# Shaping a helical minibinder for a Legionellales metal-binding protein

The target is a metal-binding protein from Legionellales, or possibly one domain of it.

Target sequence: MVFLFNIIIFMNLNKHALINKPVHEIFVLNERLPSFINDKVEIKCTYSVKQLTDFYELSLITASVLPIICQRCLEVFSYDYHNQTQLAICQNIQKAQDLMAEYEVILSETGHINLPDILIDELYLWAPDKHLNLNECQTHKSTV

Starting design: MKDFKRSYRLLIQLLKALLDNDDGGGDGDSKYDRLMAAFSELYEEFISKSGNSPRDKRMIQRLDDLLERRLRARR

The two are predicted to dock like this:
């Protein structure tokens, strides 16, 4: 229950309470996951916001144990997932296009950031969909 | 091809903004046109640089699902 209540809460860039202060939060994601993730996931997230001249920088550190359905052998394995990214948050599409040279960009015209959505996007981008070590992958089949 | 993944988040955000801002507020508002132009350019580049891997197909499918929702809302 507590995690579901916290899923609704996201950053409001117009309130500077979180500027330069790391927040540690756990998200449980069970909806809209990539199809190769077998079950709900718990993501330990550390995030902070830095205000720059005309945009915000979101620093995001994520850790999880992901239940991956290997797309090569179809066996489920646990993957120890870690990621660190820096996202530019801006309110204007022209600024977003300018910042793409250096950053992954989040466009938020209202100043509200949906962290669960950001985490789902991250899983599409970076979560493995197969065994990284082929020796662990069940690729041995009967041969005739 | 790694750099094309940098645009994925922005592509998703542009589609969500287009869905939320379909009315644009009236005549002379070029915000929708700028969002659509940015989306179209990035989407063409993303598709042209994507491969045939299951990951690439899933990323494209998610974009296509959001785009189809946008087209239905227009009708």
């Amino acid at each position: 229950m507590v995690f579901l209540f916290n899923i609704i809460i996201f950053m409001n860039l117009n309130k500077h309470a979180l500027i330069n202060k790391p927040v540690h939060e756990i998200f449980v994601l069970n909806e809209r996951l990539p199809s190769f993730i077998n079950d709900k996931v718990e993501i330990k997230c550390t995030y902070s916001v830095k205000q720059l001249t005309d945009f915000y920088e979101l620093s995001l550190i994520t850790a999880s144990v992901l239940p991956i359905i290997c797309q090569r052998c179809l066996e489920v394995f646990s993957y120890d997932y870690h990621n660190q990214t820096q996202l530019a948050i801006c309110q204007n599409i022209q600024k977003a296009q300018d910042l793409m040279a250096e950053y992954e960009v989040i466009l938020s015209e209202t100043g509200h950031i949906n962290l669960p959505d950001i985490l789902i996007d991250e899983l599409y981008l970076w979560a493995p969909d197969k065994h990284l070590n082929l020796n662990e992958c069940q690729t041995h089949k009967s041969t005739v | 091809m790694k750099d094309f993944k940098r645009s994925y988040r922005l592509l998703i955000q542009l589609l969500k903004a287009l869905l939320d801002n379909d009315d644009g507020g009236g005549d002379g508002d070029s915000k929708y046109d700028r969002l659509m132009a940015a989306f179209s350019e990035l989407y063409e580049e993303f598709i042209s640089k994507s491969g045939n891997s299951p990951r690439d197909k899933r990323m494209i499918q998610r974009l296509d699902d959001l785009l189809e929702r946008r087209l239905r809302a227009r009708r």

The binder has 75 residues and three helices. Residues named with numbers above 75 belong to the target, as do Arg32 and Phe36; all others are the binder's. Helix 1 runs from the target's Ile93 and Met100 to its Leu125 and Trp126, with Arg9 pairing with Glu104 and Glu122 along the way. Helix 2 rests against Ile93 and Met100, and helix 3 meets the stretch from Asp121 to Asp129.

Every structure here, and every gain, loss or tie, is estimated by computation rather than measured. Each variant is built on and compared with the working design, the best so far.

## L10K/M59A

Binder Leu10 lies against target Ala96 and Met100, and Met59 against Leu125. The predicted change in binding is a large decrease. No reliable complex emerges, plausibly because one greasy contact receives a charge while the other is cut short.

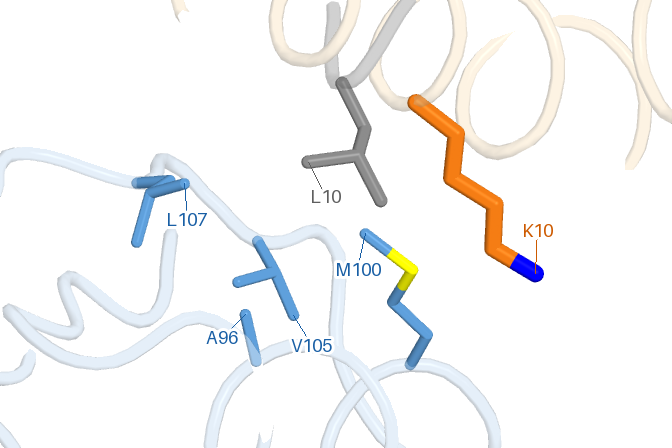
L10K beside target Ala96, Met100, Val105 and Leu107, with the old side chain gray, the new one orange and target residues blue. The close-ups each come from a single predicted structure, whose polar contacts are dashed; the discussion ignores those that don't recur across predictions.

## R6N/S7Q/R34H/L35W

Arg6 hydrogen-bonds to the target backbone at Met100 and Ala101 and leans on Tyr103 and Glu104. Ser7 grazes Met100, Arg34 grazes Gln94, and Leu35 contacts Ile93. With these mutations, engagement will likely be severely impaired. The binder's placement becomes uncertain; asparagine may cover too little surface, or tryptophan may crowd Ile93.

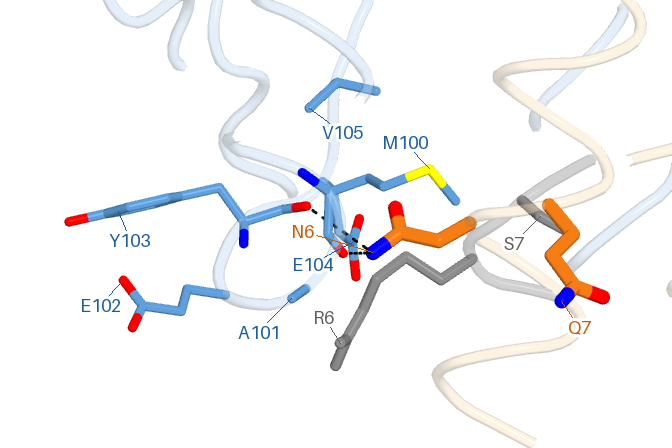
R6N/S7Q near the target segment from Met100 to Val105.

## I12M/K31R

Ile12 just reaches target Asp121, while Lys31 forms a salt bridge with Glu109. The pair is a predicted improvement and enters the working design. Met12 settles against Asp121, Arg31 keeps the bridge, and Arg6 adds contact with Glu102. Methionine's flexible reach may help, though neither mutation is tested alone.

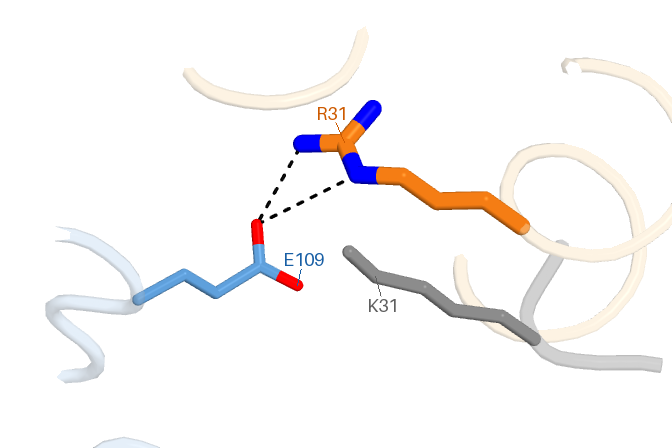
K31R beside target Glu109.

## S7P/R9V

Ser7 is marginal to the interface. Arg9 lies along target Leu87 and Leu125, pairs with Glu104 and Glu122, and hydrogen-bonds to the Ile118 backbone. Computed binding falls sharply, and no convincing arrangement remains. Valine cannot supply those polar interactions, and proline may distort helix 1.

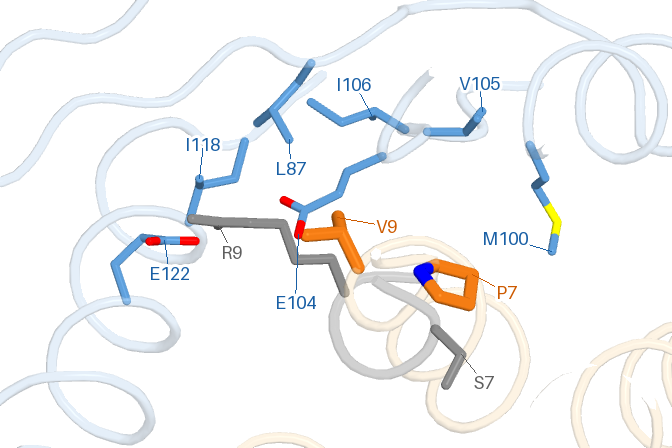
R9V/S7P amid target Leu87, Met100, Glu104, Ile118 and Glu122.

## K5D/R62K

Lys5 rests on target Leu125 and Trp126. Arg62, near the like-charged Arg32, bridges to Asp121 and contacts Tyr124. If the binder adopts both mutations, its hold is expected to weaken greatly. No dependable pose is found. Aspartate brings a short, negative side chain to an acidic region, and lysine may imitate arginine's broad guanidinium group poorly.

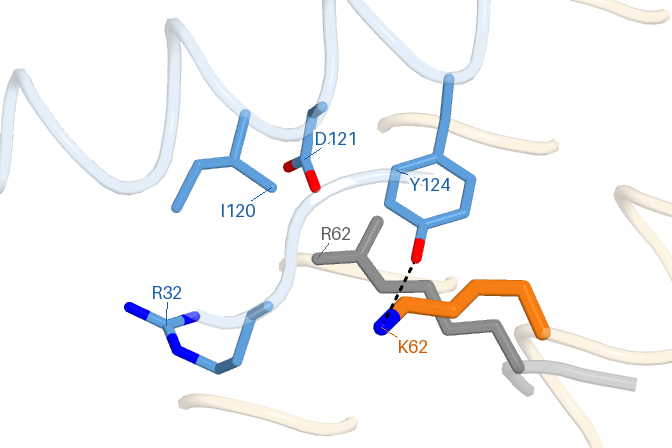
R62K near target Arg32, Ile120, Asp121 and Tyr124.

## K16R/L66A

Lys16 pairs with target Asp117; Leu66 has no lasting target contact. This is a modelled improvement, and both mutations are carried forward. Arg16 bridges to Asp117 and Asp121, which probably outweighs its proximity to Arg32. Leu10 gains Ile93, while Arg6 loses Glu102 and Met59 loses Leu125. An indirect contribution from Ala66 remains possible.

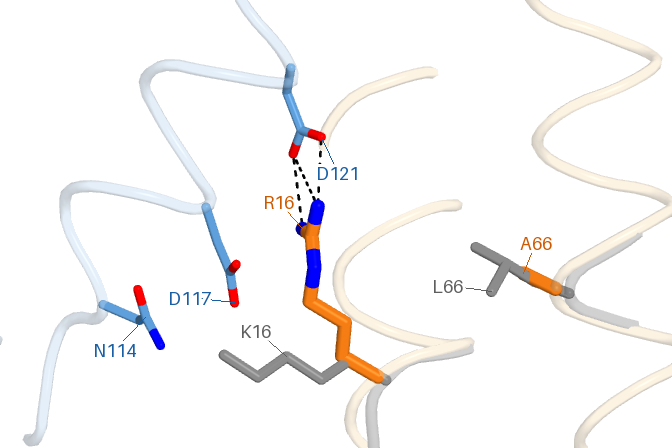
K16R/L66A, with target Asn114, Asp117 and Asp121.

## K2R/R62N

Lys2 sits in a loop without a regular target partner, whereas Arg62 engages Asp121 and Tyr124. Predicted binding drops steeply. Asn62 still touches Tyr124 and even hydrogen-bonds to it, but the Asp121 salt bridge is gone. Since Arg2 remains unengaged, that loss is the likelier cause.

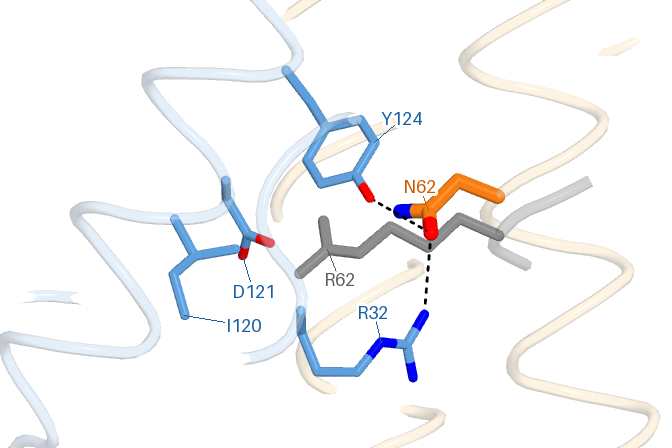
R62N with target Arg32, Asp121 and Tyr124.

## R6D/R31M/P54A/R58Q

Arg6 holds the target backbone at Met100 and Ala101, and Arg31 pairs with Glu109. Pro54 skims Asp129, while Arg58 bridges to it and contacts Phe36. Engagement will likely suffer badly. The complex is no longer well defined, perhaps because so much positive charge is withdrawn from an acidic surface.

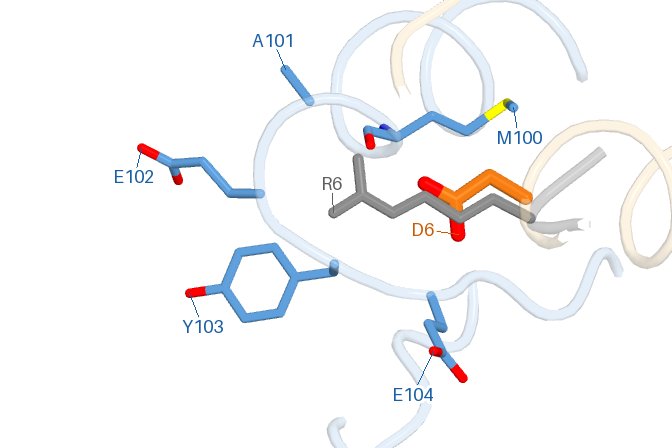
R6D facing target Met100 through Glu104.

## R6F/R31H/R55M/R58K

Arg6, Arg31 and Arg58 start with those same partners, and Arg55 hydrogen-bonds to the target backbone at Tyr124, Leu125 and Ala127. The result is a major predicted setback, without a trustworthy pose. Methionine cannot donate those hydrogen bonds and histidine is mostly uncharged, so the result says little about Phe6 itself.

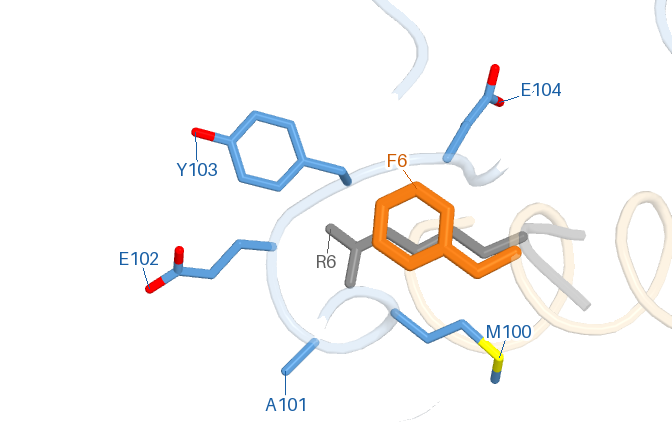
R6F alongside target Met100, Ala101, Tyr103 and Glu104.

## K5P/S53T

Lys5 contacts target Leu125 and Trp126; Ser53, in a loop, makes no persistent contact. The computed effect on binding is a large decrease. Pro5 keeps both neighbors and Met59 regains Leu125, but Arg55 loses its backbone bonds to Tyr124 and Ala127. Either proline in helix 1 or threonine near helix 3 could be disturbing the local geometry.

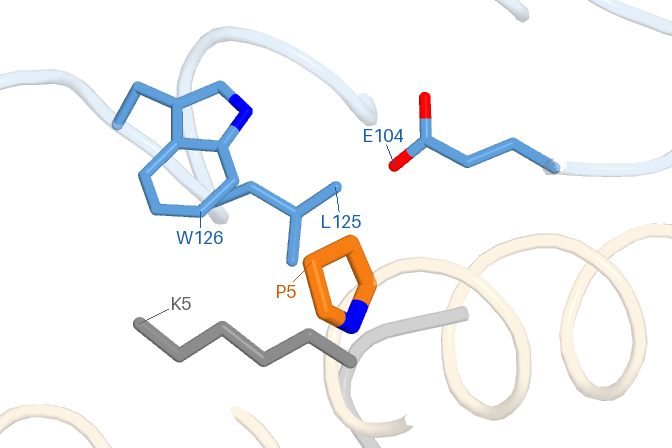
K5P next to target Glu104, Leu125 and Trp126.

## R16V/L42D

Arg16 spans target Asp117 and Asp121, and Leu42 now only brushes Met100. With this pair, engagement is expected to be greatly impaired. Val16 has no stable partner, Asp42 remains marginal, and the binder shifts, costing Arg9 its Glu122 salt bridge. Weakened charge pairing is a likely cause, though aspartate could also destabilize helix 2.

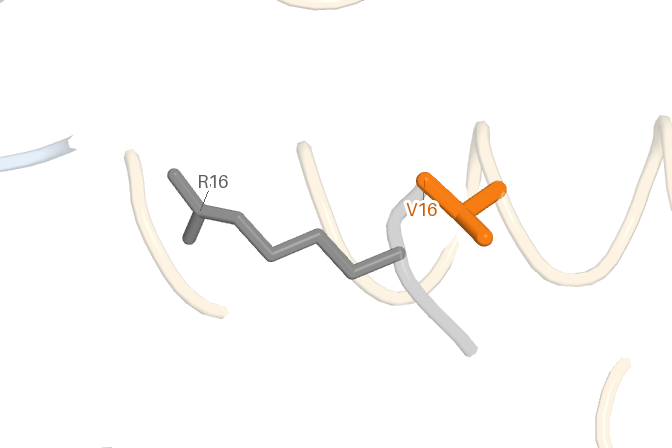
R16V, with the old binder laid onto the new pose and no target residue close enough to draw.

## Q13M/R62Y

Gln13 lies on target Ile106, and Arg62 meets Asp121 and Tyr124. The calculation indicates a substantial setback. Met13 keeps Ile106, Tyr62 keeps Tyr124, and Arg6 gains backbone hydrogen bonds, yet the bridge from position 62 disappears. As with asparagine, touching Tyr124 seems insufficient, although Met13 may share responsibility.

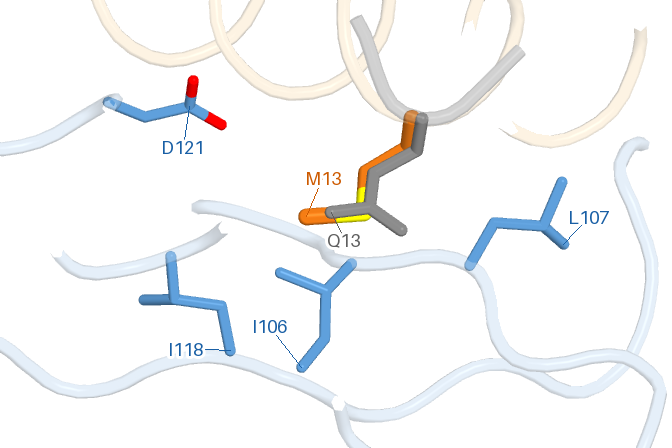
Q13M among target Ile106, Leu107, Ile118 and Asp121.

## L10R/Q13D/A17D/R55E

Leu10 nestles among target Ile93, Ala96, Met100 and Val105. Gln13 touches Ile106, Ala17 grazes Glu109, and Arg55 bonds to the backbone around Leu125. Modelled binding decreases drastically, leaving no credible placement. A charge again enters the hydrophobic patch, and the new carboxylates probably clash with acidic side chains and backbone carbonyls.

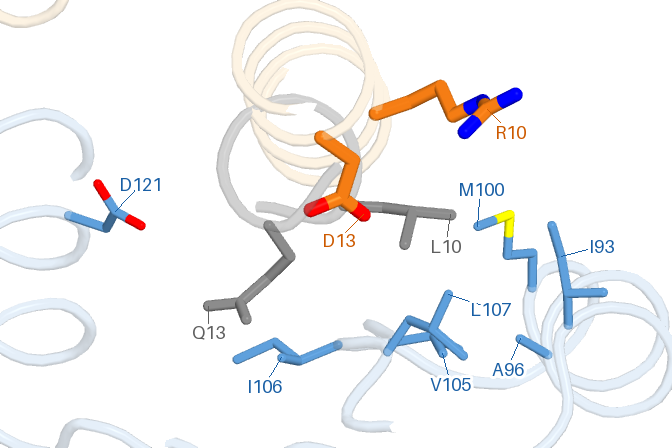
L10R/Q13D against target Ile93, Ala96, Met100, Ile106 and Asp121.

## R6W/R55K/R69K/R75Q

Arg6 bonds to the target backbone at Met100 and Ala101 and lies on Tyr103 and Glu104. Arg55 bonds to the backbone at Tyr124, Leu125 and Ala127; Arg69 and Arg75 lack steady partners. Engagement will likely be enhanced, and all four mutations join the working design.

Trp6 gives up the hydrogen bonds but still covers Tyr103 and Glu104, suggesting that a broad surface can suffice here. Lys55 retains the Leu125 and Ala127 bonds and also packs against Leu125. Elsewhere, Arg9 gains Ile106, Leu35 gains Ile93 and Met59 gains Leu125. Closer overall packing may explain the benefit, but no mutation can be singled out.

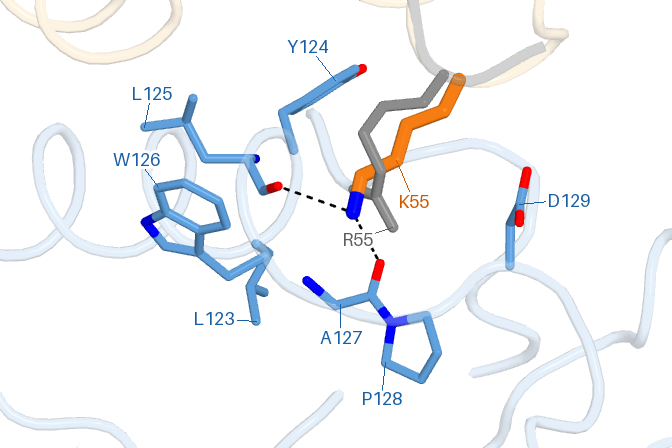
R55K beside the target stretch from Leu123 to Asp129.

## R16Y/A38H

Arg16 pairs with target Asp117 and Asp121, while Ala38 sits against Ile93. This variant is a serious predicted setback. Tyr16 touches Asp117 but cannot form salt bridges. His38 keeps Ile93 and hydrogen-bonds to Gln97, while Leu35 loses Ile93 and Lys5 loses Leu125. The missing charge, crowding by histidine, or both may be responsible.

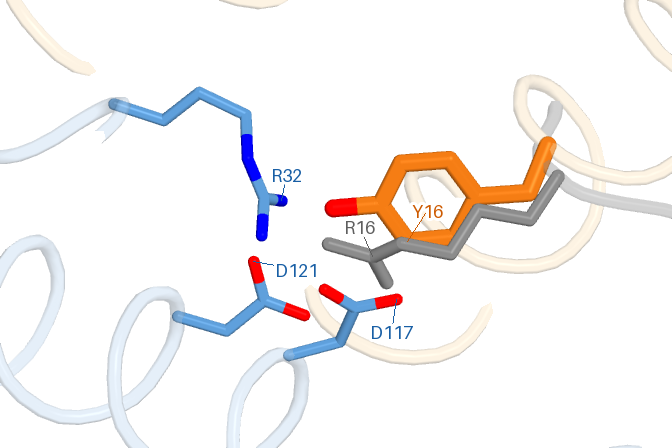
R16Y near target Arg32, Asp117 and Asp121.

## Q61R/D65E

Neither Gln61 nor Asp65, both on helix 3, contacts the target consistently. Predicted binding is essentially unchanged, and the working design stays as it is. Arg58 picks up Tyr124, but the new side chains remain unengaged, which probably explains the tie.

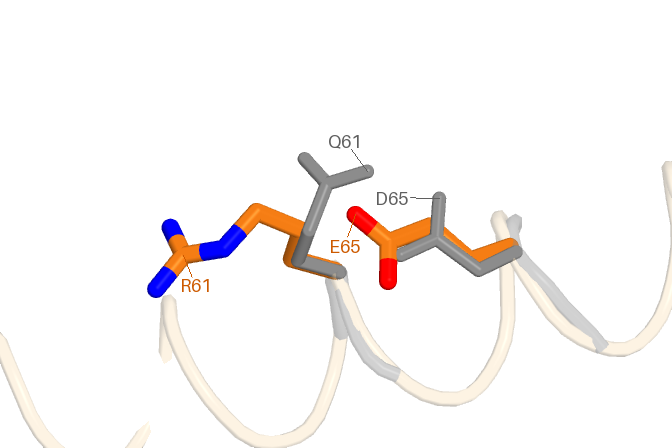
Q61R/D65E, with no target residue near enough to show.

## W6D/Y8W/A17R/L42N

Trp6 covers target Tyr103 and Glu104, and Tyr8 meets Tyr124 and Leu125. Ala17 skims Leu107 and Glu109, and Leu42 contacts Met100. With these mutations, engagement is expected to deteriorate markedly. Trp8 keeps its partners and Arg17 reaches Leu107, but Asp6 faces the like-charged Glu104 and Asn42 leaves Met100. Arg9 also loses its Ile118 hydrogen bond and some packing. Repulsion and thinner hydrophobic contact probably combine.

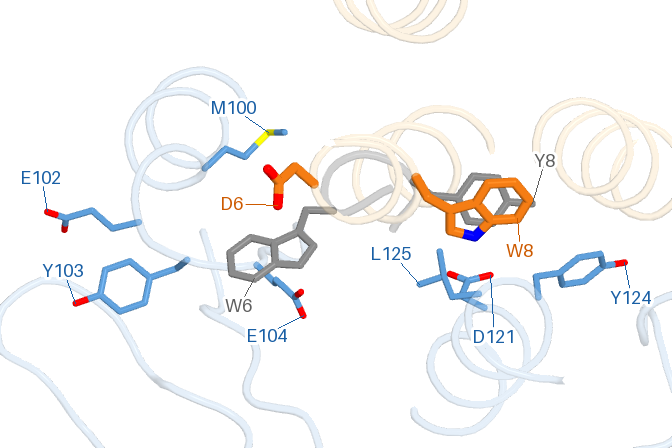
W6D/Y8W with target Tyr103, Glu104, Tyr124 and Leu125.

## The resulting design

The best design carries R6W/I12M/K16R/K31R/R55K/L66A/R69K/R75Q. Its predicted binding is far better than that of the starting design, and its interface is modelled with confidence.

Final sequence: MKDFKWSYRLLMQLLRALLDNDDGGGDGDSRYDRLMAAFSELYEEFISKSGNSPKDKRMIQRLDDALEKRLRARQ

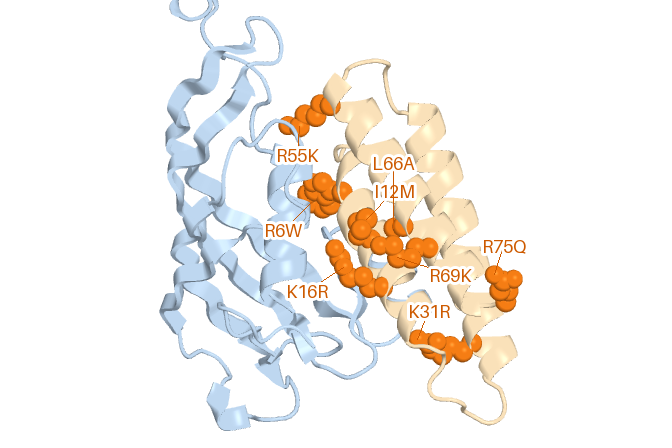
The whole final complex, with the target pale blue, the binder pale orange and side chains that differ from the start as orange spheres.

## What the target wants

Because mutations came in groups, preferences at single positions are inferences. The predictions favor positive side chains facing the target's acids: Arg9 at Glu104 and Glu122, Arg16 at Asp117 and Asp121, Arg62 at Asp121, Arg31 at Glu109 and Arg58 at Asp129. Position 55 appears to need a positive hydrogen-bond donor for the backbone around Leu125, and lysine serves.

They also favor nonpolar packing, with Leu10, Leu14, Leu35, Ala38 and Leu42 over the Ile93–Met100 patch, and Tyr8, Met59 and Lys5's long chain around Leu125. Position 6 suits a large side chain such as tryptophan against Tyr103 and Glu104, and position 12 accommodates methionine beside Asp121.

The predictions argue against charge at position 10, acids at 5, 6 or 55, short polar residues at 42, proline in helix 1, and uncharged replacements for the bridging arginines. Changes at positions 61 and 65, which lack steady target contact, appear to matter little.